# Reading a minibinder interface on a GGDEF domain protein

The surface this binder covers is formed from helices, short stretches of strand and the loops between them, and it mixes hydrophobic side chains with charged ones. It belongs to a GGDEF domain-containing protein from Micromonosporaceae, and the sequence shown may be only one domain of that protein. The binder is a 69-residue minibinder with two helices.

Target sequence: MQIHHPTADGGQLGAEADAARLQARIDQLEAHVARLETERSALRWMAGHDALTGLANRRLFDVLAPTLLRQDEAAAMVVLDLNGFKPINDTFGHDVGDEVLCTVGRRIVACLGDNLVARFGGDEFAALVVGPRVNCAEIAATLCAAVAPAMVVGEHTLTVTASIGVVPAGSPADLADLLRRADQAMYRAKRRARATGQVATAWLVGPGDSVPPSATYRRGDLVWVYRNGIRRAGVVEGASGWAALVRYRCSDGAGTAVDTMSAECLAVRVEADPHLDRAPAA

Starting binder: MSEEERREVEEAIEAFAASYEAYSVLKIIRESGDLTPGEAERIDYRIDLFRRFDRILARVEEKLAKAAA

Backbone model:
Amino acid sequence: MQIHHPTADGGQLGAEADAARLQARIDQLEAHVARLETERSALRWMAGHDALTGLANRRLFDVLAPTLLRQDEAAAMVVLDLNGFKPINDTFGHDVGDEVLCTVGRRIVACLGDNLVARFGGDEFAALVVGPRVNCAEIAATLCAAVAPAMVVGEHTLTVTASIGVVPAGSPADLADLLRRADQAMYRAKRRARATGQVATAWLVGPGDSVPPSATYRRGDLVWVYRNGIRRAGVVEGASGWAALVRYRCSDGAGTAVDTMSAECLAVRVEADPHLDRAPAA
Amino acid sequence: MSEEERREVEEAIEAFAASYEAYSVLKIIRESGDLTPGEAERIDYRIDLFRRFDRILARVEEKLAKAAA
Repeated sequence: MQIHHPTADGGQLGAEADAARLQARIDQLEAHVARLETERSALRWMAGHDALTGLANRRLFDVLAPTLLRQDEAAAMVVLDLNGFKPINDTFGHDVGDEVLCTVGRRIVACLGDNLVARFGGDEFAALVVGPRVNCAEIAATLCAAVAPAMVVGEHTLTVTASIGVVPAGSPADLADLLRRADQAMYRAKRRARATGQVATAWLVGPGDSVPPSATYRRGDLVWVYRNGIRRAGVVEGASGWAALVRYRCSDGAGTAVDTMSAECLAVRVEADPHLDRAPAA
Repeated sequence: MSEEERREVEEAIEAFAASYEAYSVLKIIRESGDLTPGEAERIDYRIDLFRRFDRILARVEEKLAKAAA
């Protein structure tokens, strides 16, 4: 761009040259703005999406899910975690693990259609299923079946299984509560899978079936203890973030036992048991 | 819905619309004819993800419009 000087005897030519300079500068500025807008949009896309799988990340999921939960449509929250993913990375390297994650992502998306699917990080995925008809058991079964088939990664044929929590949304729906309950359900599925060696595991939580974390129990709380398929009356003696110490009736008579129970083995009891519920004699 | 929550959703929609250039590039590469079957399949999946996300955002926009009434 050349700087123009007005001439004493040609102001019209000077004005036309000035207009051309201004237009060239406008063109430069418009091009620069377009480049900056592209860069800004790419950064914001990366802020909302998982670079590996292309799925939404946790932040974008949290932004969109509350709006999707509005209205009278039925909804279910899904949280999914892979069993045995760390050994795959350890044995075959991170490149193979990354391809496993991408394959799992593709299978979840194919299974859930146009519903919001996210990867929260590591081997953890989430989804919000919304529609006029939402069936949590069908969602869980379909996802288990979608993840289970073998996958070919390079020269390897691999199988992974998933632990899945599915929670129906209440009305009104609360995203934080749904995610917490789905995560707890997924954790229970993971523990069951470890104990049984099952290929794929899902845990469904119906309305009112949420399991309080063990840390929420206090000494004296009345509980049912579920052990070996038998429900027994119990009283909480103490609790931590991972377990509760519970005094409960033995099956063989009036005696009691004390044992450490995970939250999944406990439920709130409202039925009184006066002899059990009192503090034990010194 | 708070005004801040609505603004965040509108910003996410704007960011997706602005990323349409990347989607257009993927379509051009797909039609080039020089891809292996594996490369073509990966690109087809990414194109499908963009289309699915666009439909999700359309649903979000519909719900926002109803709430504004």

All structures and outcomes here come from computation, not experiment. Each design is compared with the parent, meaning the best design so far, and its replacements carry forward only if it becomes the new parent.

## Design 1

Q: What happens with leucine in place of Val9 and asparagine in place of Glu21, both in the binder's first helix?

A: The design ranks worse, so the starting binder remains the parent. Val9 rests against target Val63, a contact the longer leucine does not keep. Glu21 only grazes target Thr38, and asparagine finds no lasting partner. Leucine may fit poorly, but either replacement could be responsible.

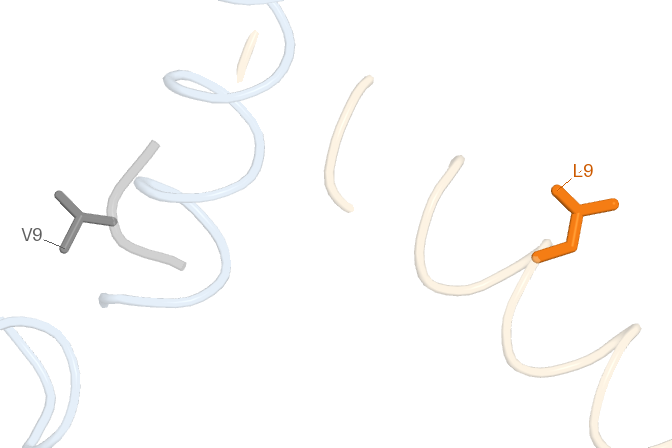
Leucine (new, orange) in place of Val9 (old, gray), with the old binder laid onto the new pose; target residues, blue in close-ups, are too distant to appear. These views use one predicted model apiece and draw its polar contacts as dashes; the discussion ignores those that don't recur across predictions.

## Design 2

Q: What does lysine in place of Tyr20, in the first helix, do?

A: Predicted affinity rises sharply, and this design becomes the parent. Neither side chain holds a contact with the target, so direct contacts do not explain the gain. Elsewhere, binder Ala15, Phe53 and Leu57 come to lie against target Trp45, while Phe50 leaves it and Met1 loses target Thr67. The replacement may act indirectly, changing how the helices settle around the tryptophan.

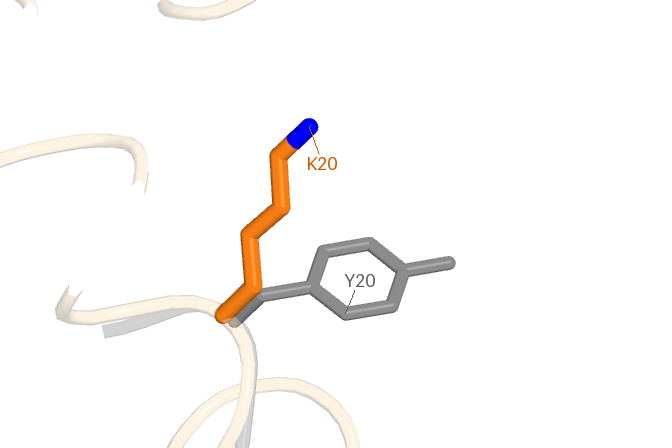
Lysine in place of Tyr20, with no target residue near enough to draw.

## Design 3

Q: How does the second helix respond to phenylalanine in place of Tyr45 and methionine in place of Phe53?

A: The design ranks better and takes over as parent, with Lys20 retained. Tyr45 lies against target Arg106; phenylalanine, lacking the hydroxyl, also reaches target Val109. Phe53 touches target Trp45, His49 and Ala56, whereas the flexible methionine touches Trp45 and Leu64. Binder Glu41 also gains a salt bridge to target Arg106. Both new side chains plausibly suit their hydrophobic neighbors, but the credit cannot be divided.

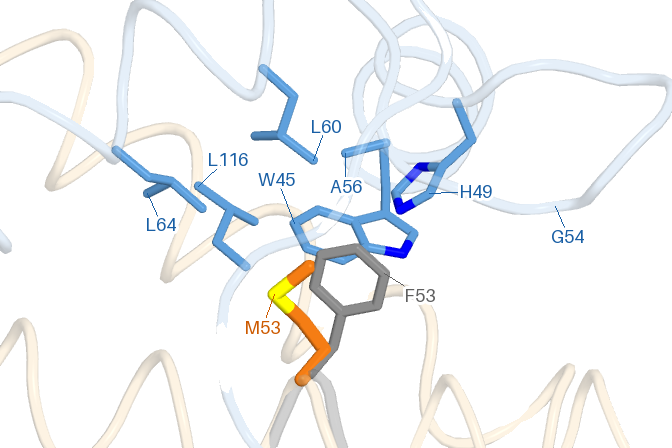
Methionine in place of Phe53, among target residues including Trp45, His49, Ala56 and Leu64.

## Design 4

Q: What follows from asparagine in place of Ala15 and glycine in place of Glu21, in the first helix?

A: The ranking hardly moves, and design 3 stays the parent. Asn15 gives up alanine's contact with target Trp45 for a hydrogen bond to target Arg44. Glu21 has no stable partner, while the backbone of Gly21 bonds to target Ser41. Binder Met53 also loses Trp45, so the polar gains may be offset by lost packing.

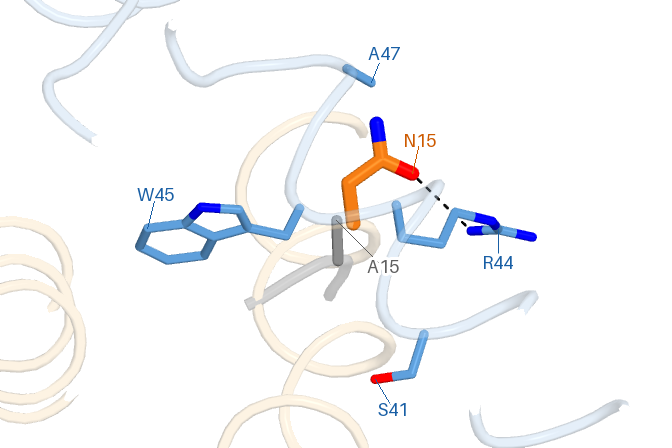
Asparagine in place of Ala15, with target Ser41, Arg44, Trp45 and Ala47.

## Design 5

Q: What about glutamate in place of Ala17 in the first helix and of Lys66 in the second?

A: Predicted affinity stays about level, and the parent is kept. Position 17 has no lasting contact either way, and position 66 goes from none to a light brush with target Gln71. The added negative charge probably lies too far out to matter.

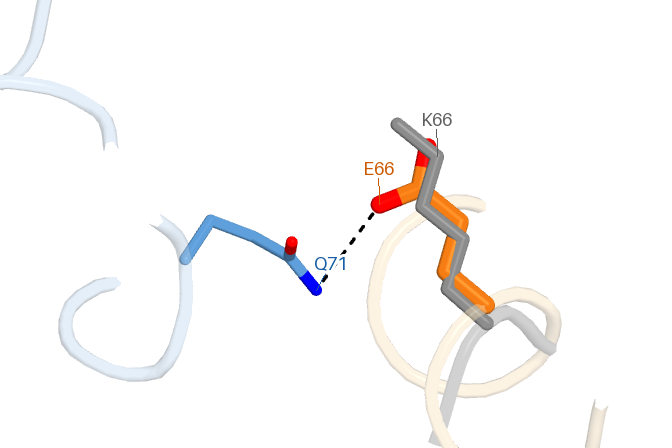
Glutamate in place of Lys66, near target Gln71.

## Design 6

Q: How does the design fare with tyrosine in place of Leu49, in the second helix?

A: It ranks about even with the parent, which stays. Leucine nestles against target Gly54, Leu55 and Val109. Tyrosine keeps Leu55, leans on target His49, and hydrogen-bonds to His49 and the backbone of target Ala56. However, binder Glu41 loses its salt bridge to Arg106, and binder Arg46 loses target Ala51 and Gly54. The gains and losses seem to cancel.

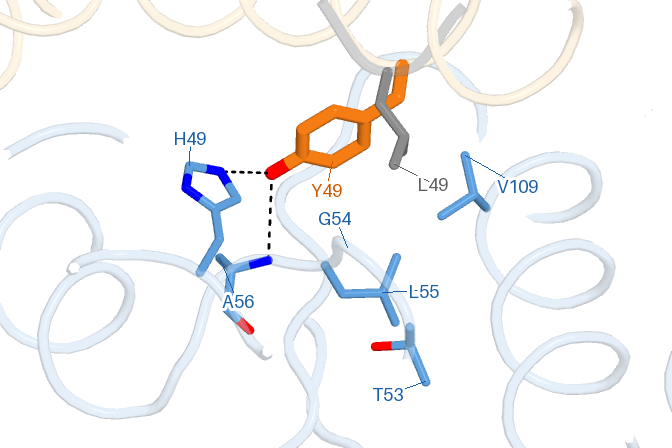
Tyrosine in place of Leu49, with target His49, Gly54, Leu55, Ala56 and Val109.

## Design 7

Q: What does asparagine in place of Ala15 do by itself?

A: Predicted affinity is essentially unchanged, and so is the parent. As in design 4, Asn15 bonds to target Arg44, while positions 15 and 53 both lose target Trp45. Asparagine alone therefore produces this exchange, which suggests that Gly21 contributes little in design 4.

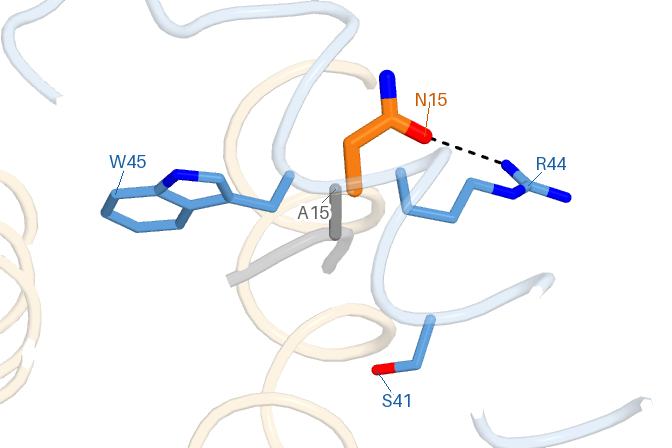
Asparagine in place of Ala15, with target Ser41, Arg44 and Trp45.

## Design 8

Q: What comes of alanine in place of Val25 in the first helix and glutamate in place of Arg42 in the second?

A: The design ranks much like the parent and is not carried forward. Position 25 stays clear of the target. Arg42 has no regular partner, whereas glutamate forms a salt bridge with target Arg106. Binder Glu41 already pairs with that arginine, so another acid may add little.

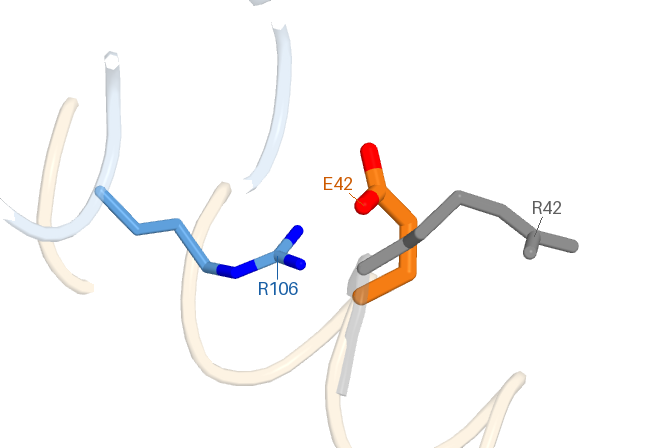
Glutamate in place of Arg42, beside target Arg106.

## Design 9

Q: What is the effect of tyrosine in place of Lys63, late in the second helix?

A: There is no clear change in predicted affinity, so the parent stands. Lysine lies along target Thr67 and Leu68, bonds to the backbones of Leu68 and Arg70, and forms a salt bridge with Glu73. Tyrosine loses these polar links and rests on Thr67 and Arg70. New contacts elsewhere, including a salt bridge from binder Glu5 to Arg70, may compensate.

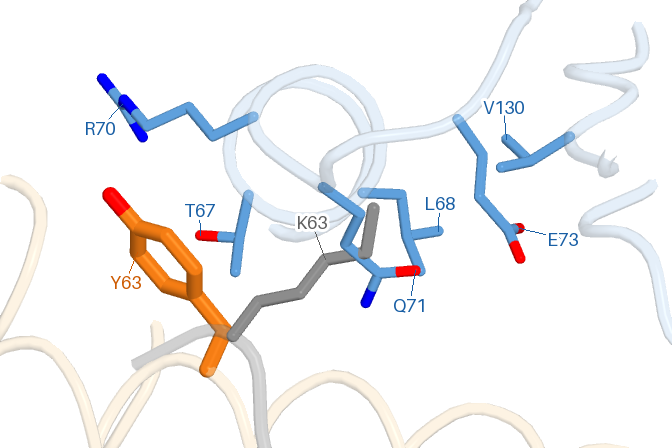
Tyrosine in place of Lys63, with target Thr67, Leu68, Arg70 and Glu73.

## Design 10

Q: How does valine in place of Leu49, in the second helix, compare?

A: Predicted affinity falls, and the parent keeps Leu49. The shorter valine only skims target Gly54 and Leu55 and no longer reaches Val109. Binder Arg46 also slips off Gly54. Since the larger tyrosine is tolerated, this site appears to need a side chain with enough reach.

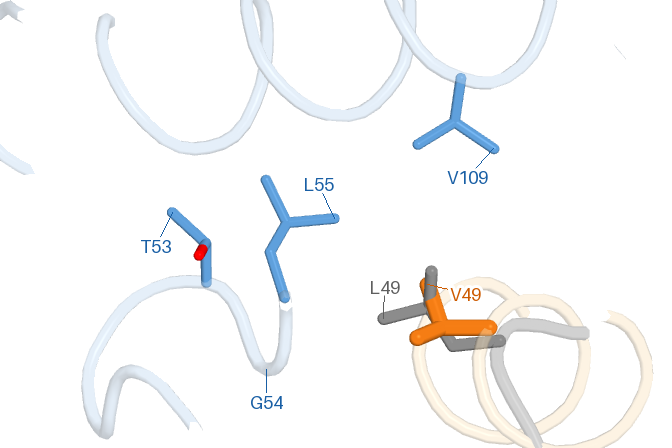
Valine in place of Leu49, with target Thr53, Gly54, Leu55 and Val109.

## Design 11

Q: What happens with tyrosine in place of Ser19 in the first helix and glutamate in place of Phe45 in the second?

A: The design ranks far worse and is set aside. Tyr19 keeps serine's contact with target Trp45 and adds Ala42. Glu45 forms a salt bridge with target Arg106 but loses phenylalanine's contact with Val109. The salt bridges from binder Glu41 to Arg106 and from binder Arg52 to target Asp114 both disappear. A charge may be a poor substitute for the hydrophobic ring, though the bulk of Tyr19 could also be at fault.

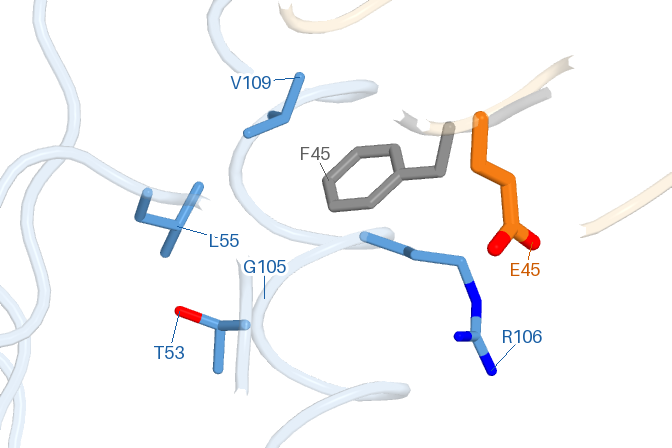
Glutamate in place of Phe45, with target Leu55, Gly105, Arg106 and Val109.

## Design 12

Q: What about valine in place of Met1, at the binder's tip, and glutamate in place of Ser19, in the first helix?

A: Predicted affinity decreases, leaving the parent as it is. Met1 brushes target Thr67 and Arg70, while valine settles against Arg70. Glu19 still touches target Trp45, but binder Ala18 loses target Ser41. Position 19 may prefer a small side chain, although neither this design nor design 11 changes it alone.

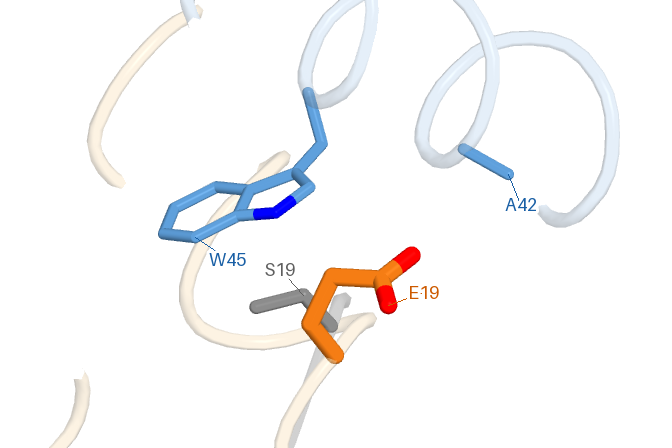
Glutamate in place of Ser19, with target Ala42 and Trp45.

## Design 13

Q: What does leucine in place of Asp48, in the second helix, do?

A: The ranking is about the same, and the parent is retained. Both side chains merely graze target Val109. A hydrophobic residue presumably gains little where it buries so little target surface.

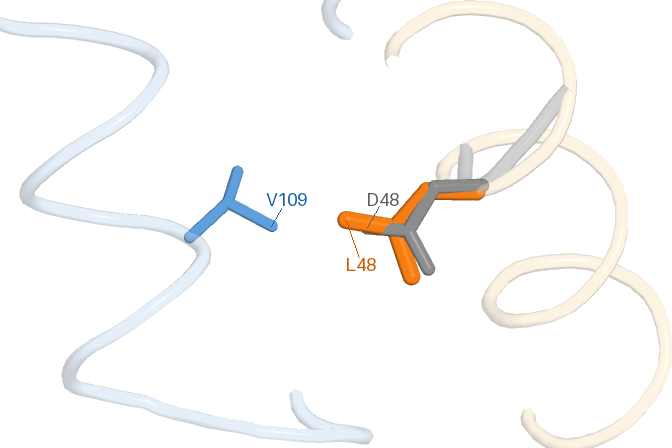
Leucine in place of Asp48, near target Val109.

## Design 14

Q: And lysine in place of Glu62, also in the second helix?

A: Predicted affinity holds steady, with no change of parent. Neither residue engages the target consistently, which probably explains why reversing the charge matters so little.

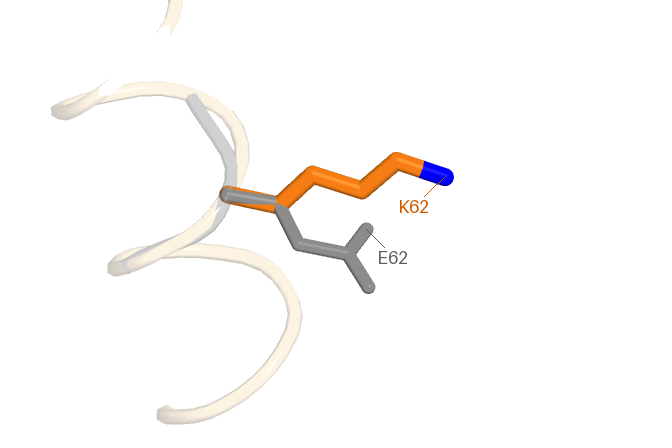
Lysine in place of Glu62, with no target residue within drawing distance.

## Design 15

Q: What follows from tyrosine in place of both Phe16 in the first helix and Phe45 in the second?

A: This design ranks worse, so the parent keeps both phenylalanines. Position 16 stays against target Trp45. Tyr45 holds target Arg106 but loses Val109, the Glu41 salt bridge goes, and binder Arg46 loses target Ala51 and Gly54. This largely reverses contact changes seen in design 3, hinting that the hydroxyl is unwelcome at position 45, though Tyr16 may contribute.

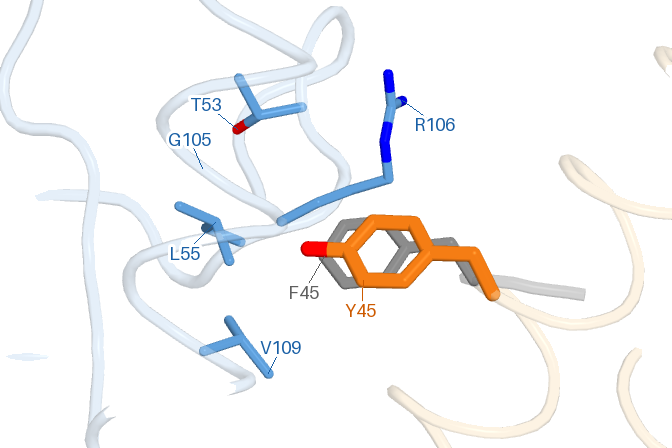
Tyrosine in place of Phe45, with target Leu55, Gly105, Arg106 and Val109.

## Design 16

Q: How does the first helix respond to histidine in place of Phe16 and glycine in place of Ala18?

A: The design ranks level with the parent, which stays. Histidine's ring keeps the contact with target Trp45. Ala18 sits against target Ser41 and Ala42, whereas glycine just brushes Ser41. Binder Glu11 and Ala15 gain contact with target Arg44, perhaps making up the loss.

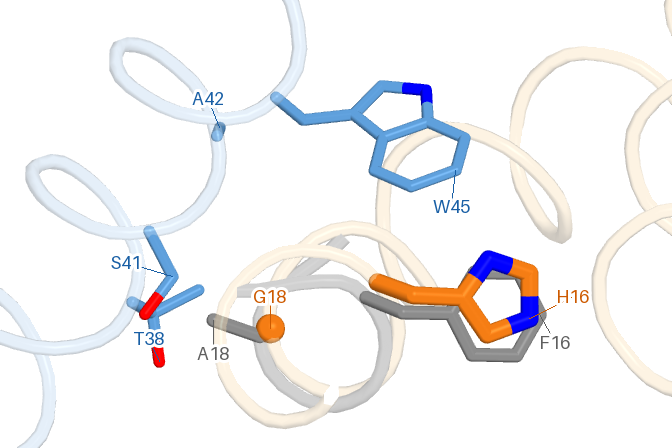
Glycine in place of Ala18 and histidine in place of Phe16, with target Thr38, Ser41, Ala42 and Trp45.

## What this target wants from a binder

The best design overall is design 3, which carries Lys20, Phe45 and Met53. It ranks far better than the starting binder, and its interface is predicted with confidence.

Final binder: MSEEERREVEEAIEAFAASKEAYSVLKIIRESGDLTPGEAERIDFRIDLFRRMDRILARVEEKLAKAAA

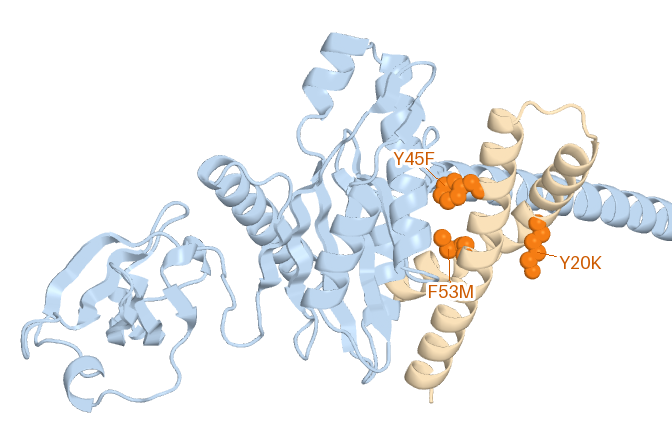
The final complex, with the target pale blue, the binder pale orange and the side chains that differ from the start shown as orange spheres.

The predictions favor a largely hydrophobic core. Binder Ala15, Phe16, Ser19, Met53 and Leu57 gather around target Trp45, with Met53 and Leu57 also covering target Leu64. Binder Phe45 and Leu49 cover target Val109. Position 49 appears to need reach, with leucine or tyrosine serving. Position 45 seems best as phenylalanine and position 19 as a small residue, though both conclusions rest on paired replacements. Lysine is strongly favored over tyrosine at position 20, despite lying outside the contact surface.

Charged side chains border this core in the model. Binder Glu41 pairs with target Arg106, Arg52 and Arg55 with target Asp114, and Lys63 with target Glu73, although tyrosine does about as well at 63. Further along, binder Val60 covers target Thr67 and Leu68, and Val9 meets target Val63.

The predictions argue against shortening Leu49 to valine and, less firmly, against glutamate or tyrosine at positions 19 and 45 and against combining Leu9 with Asn21. They show little reward for changing peripheral charges, or for adding hydrogen bonds at the cost of existing packing.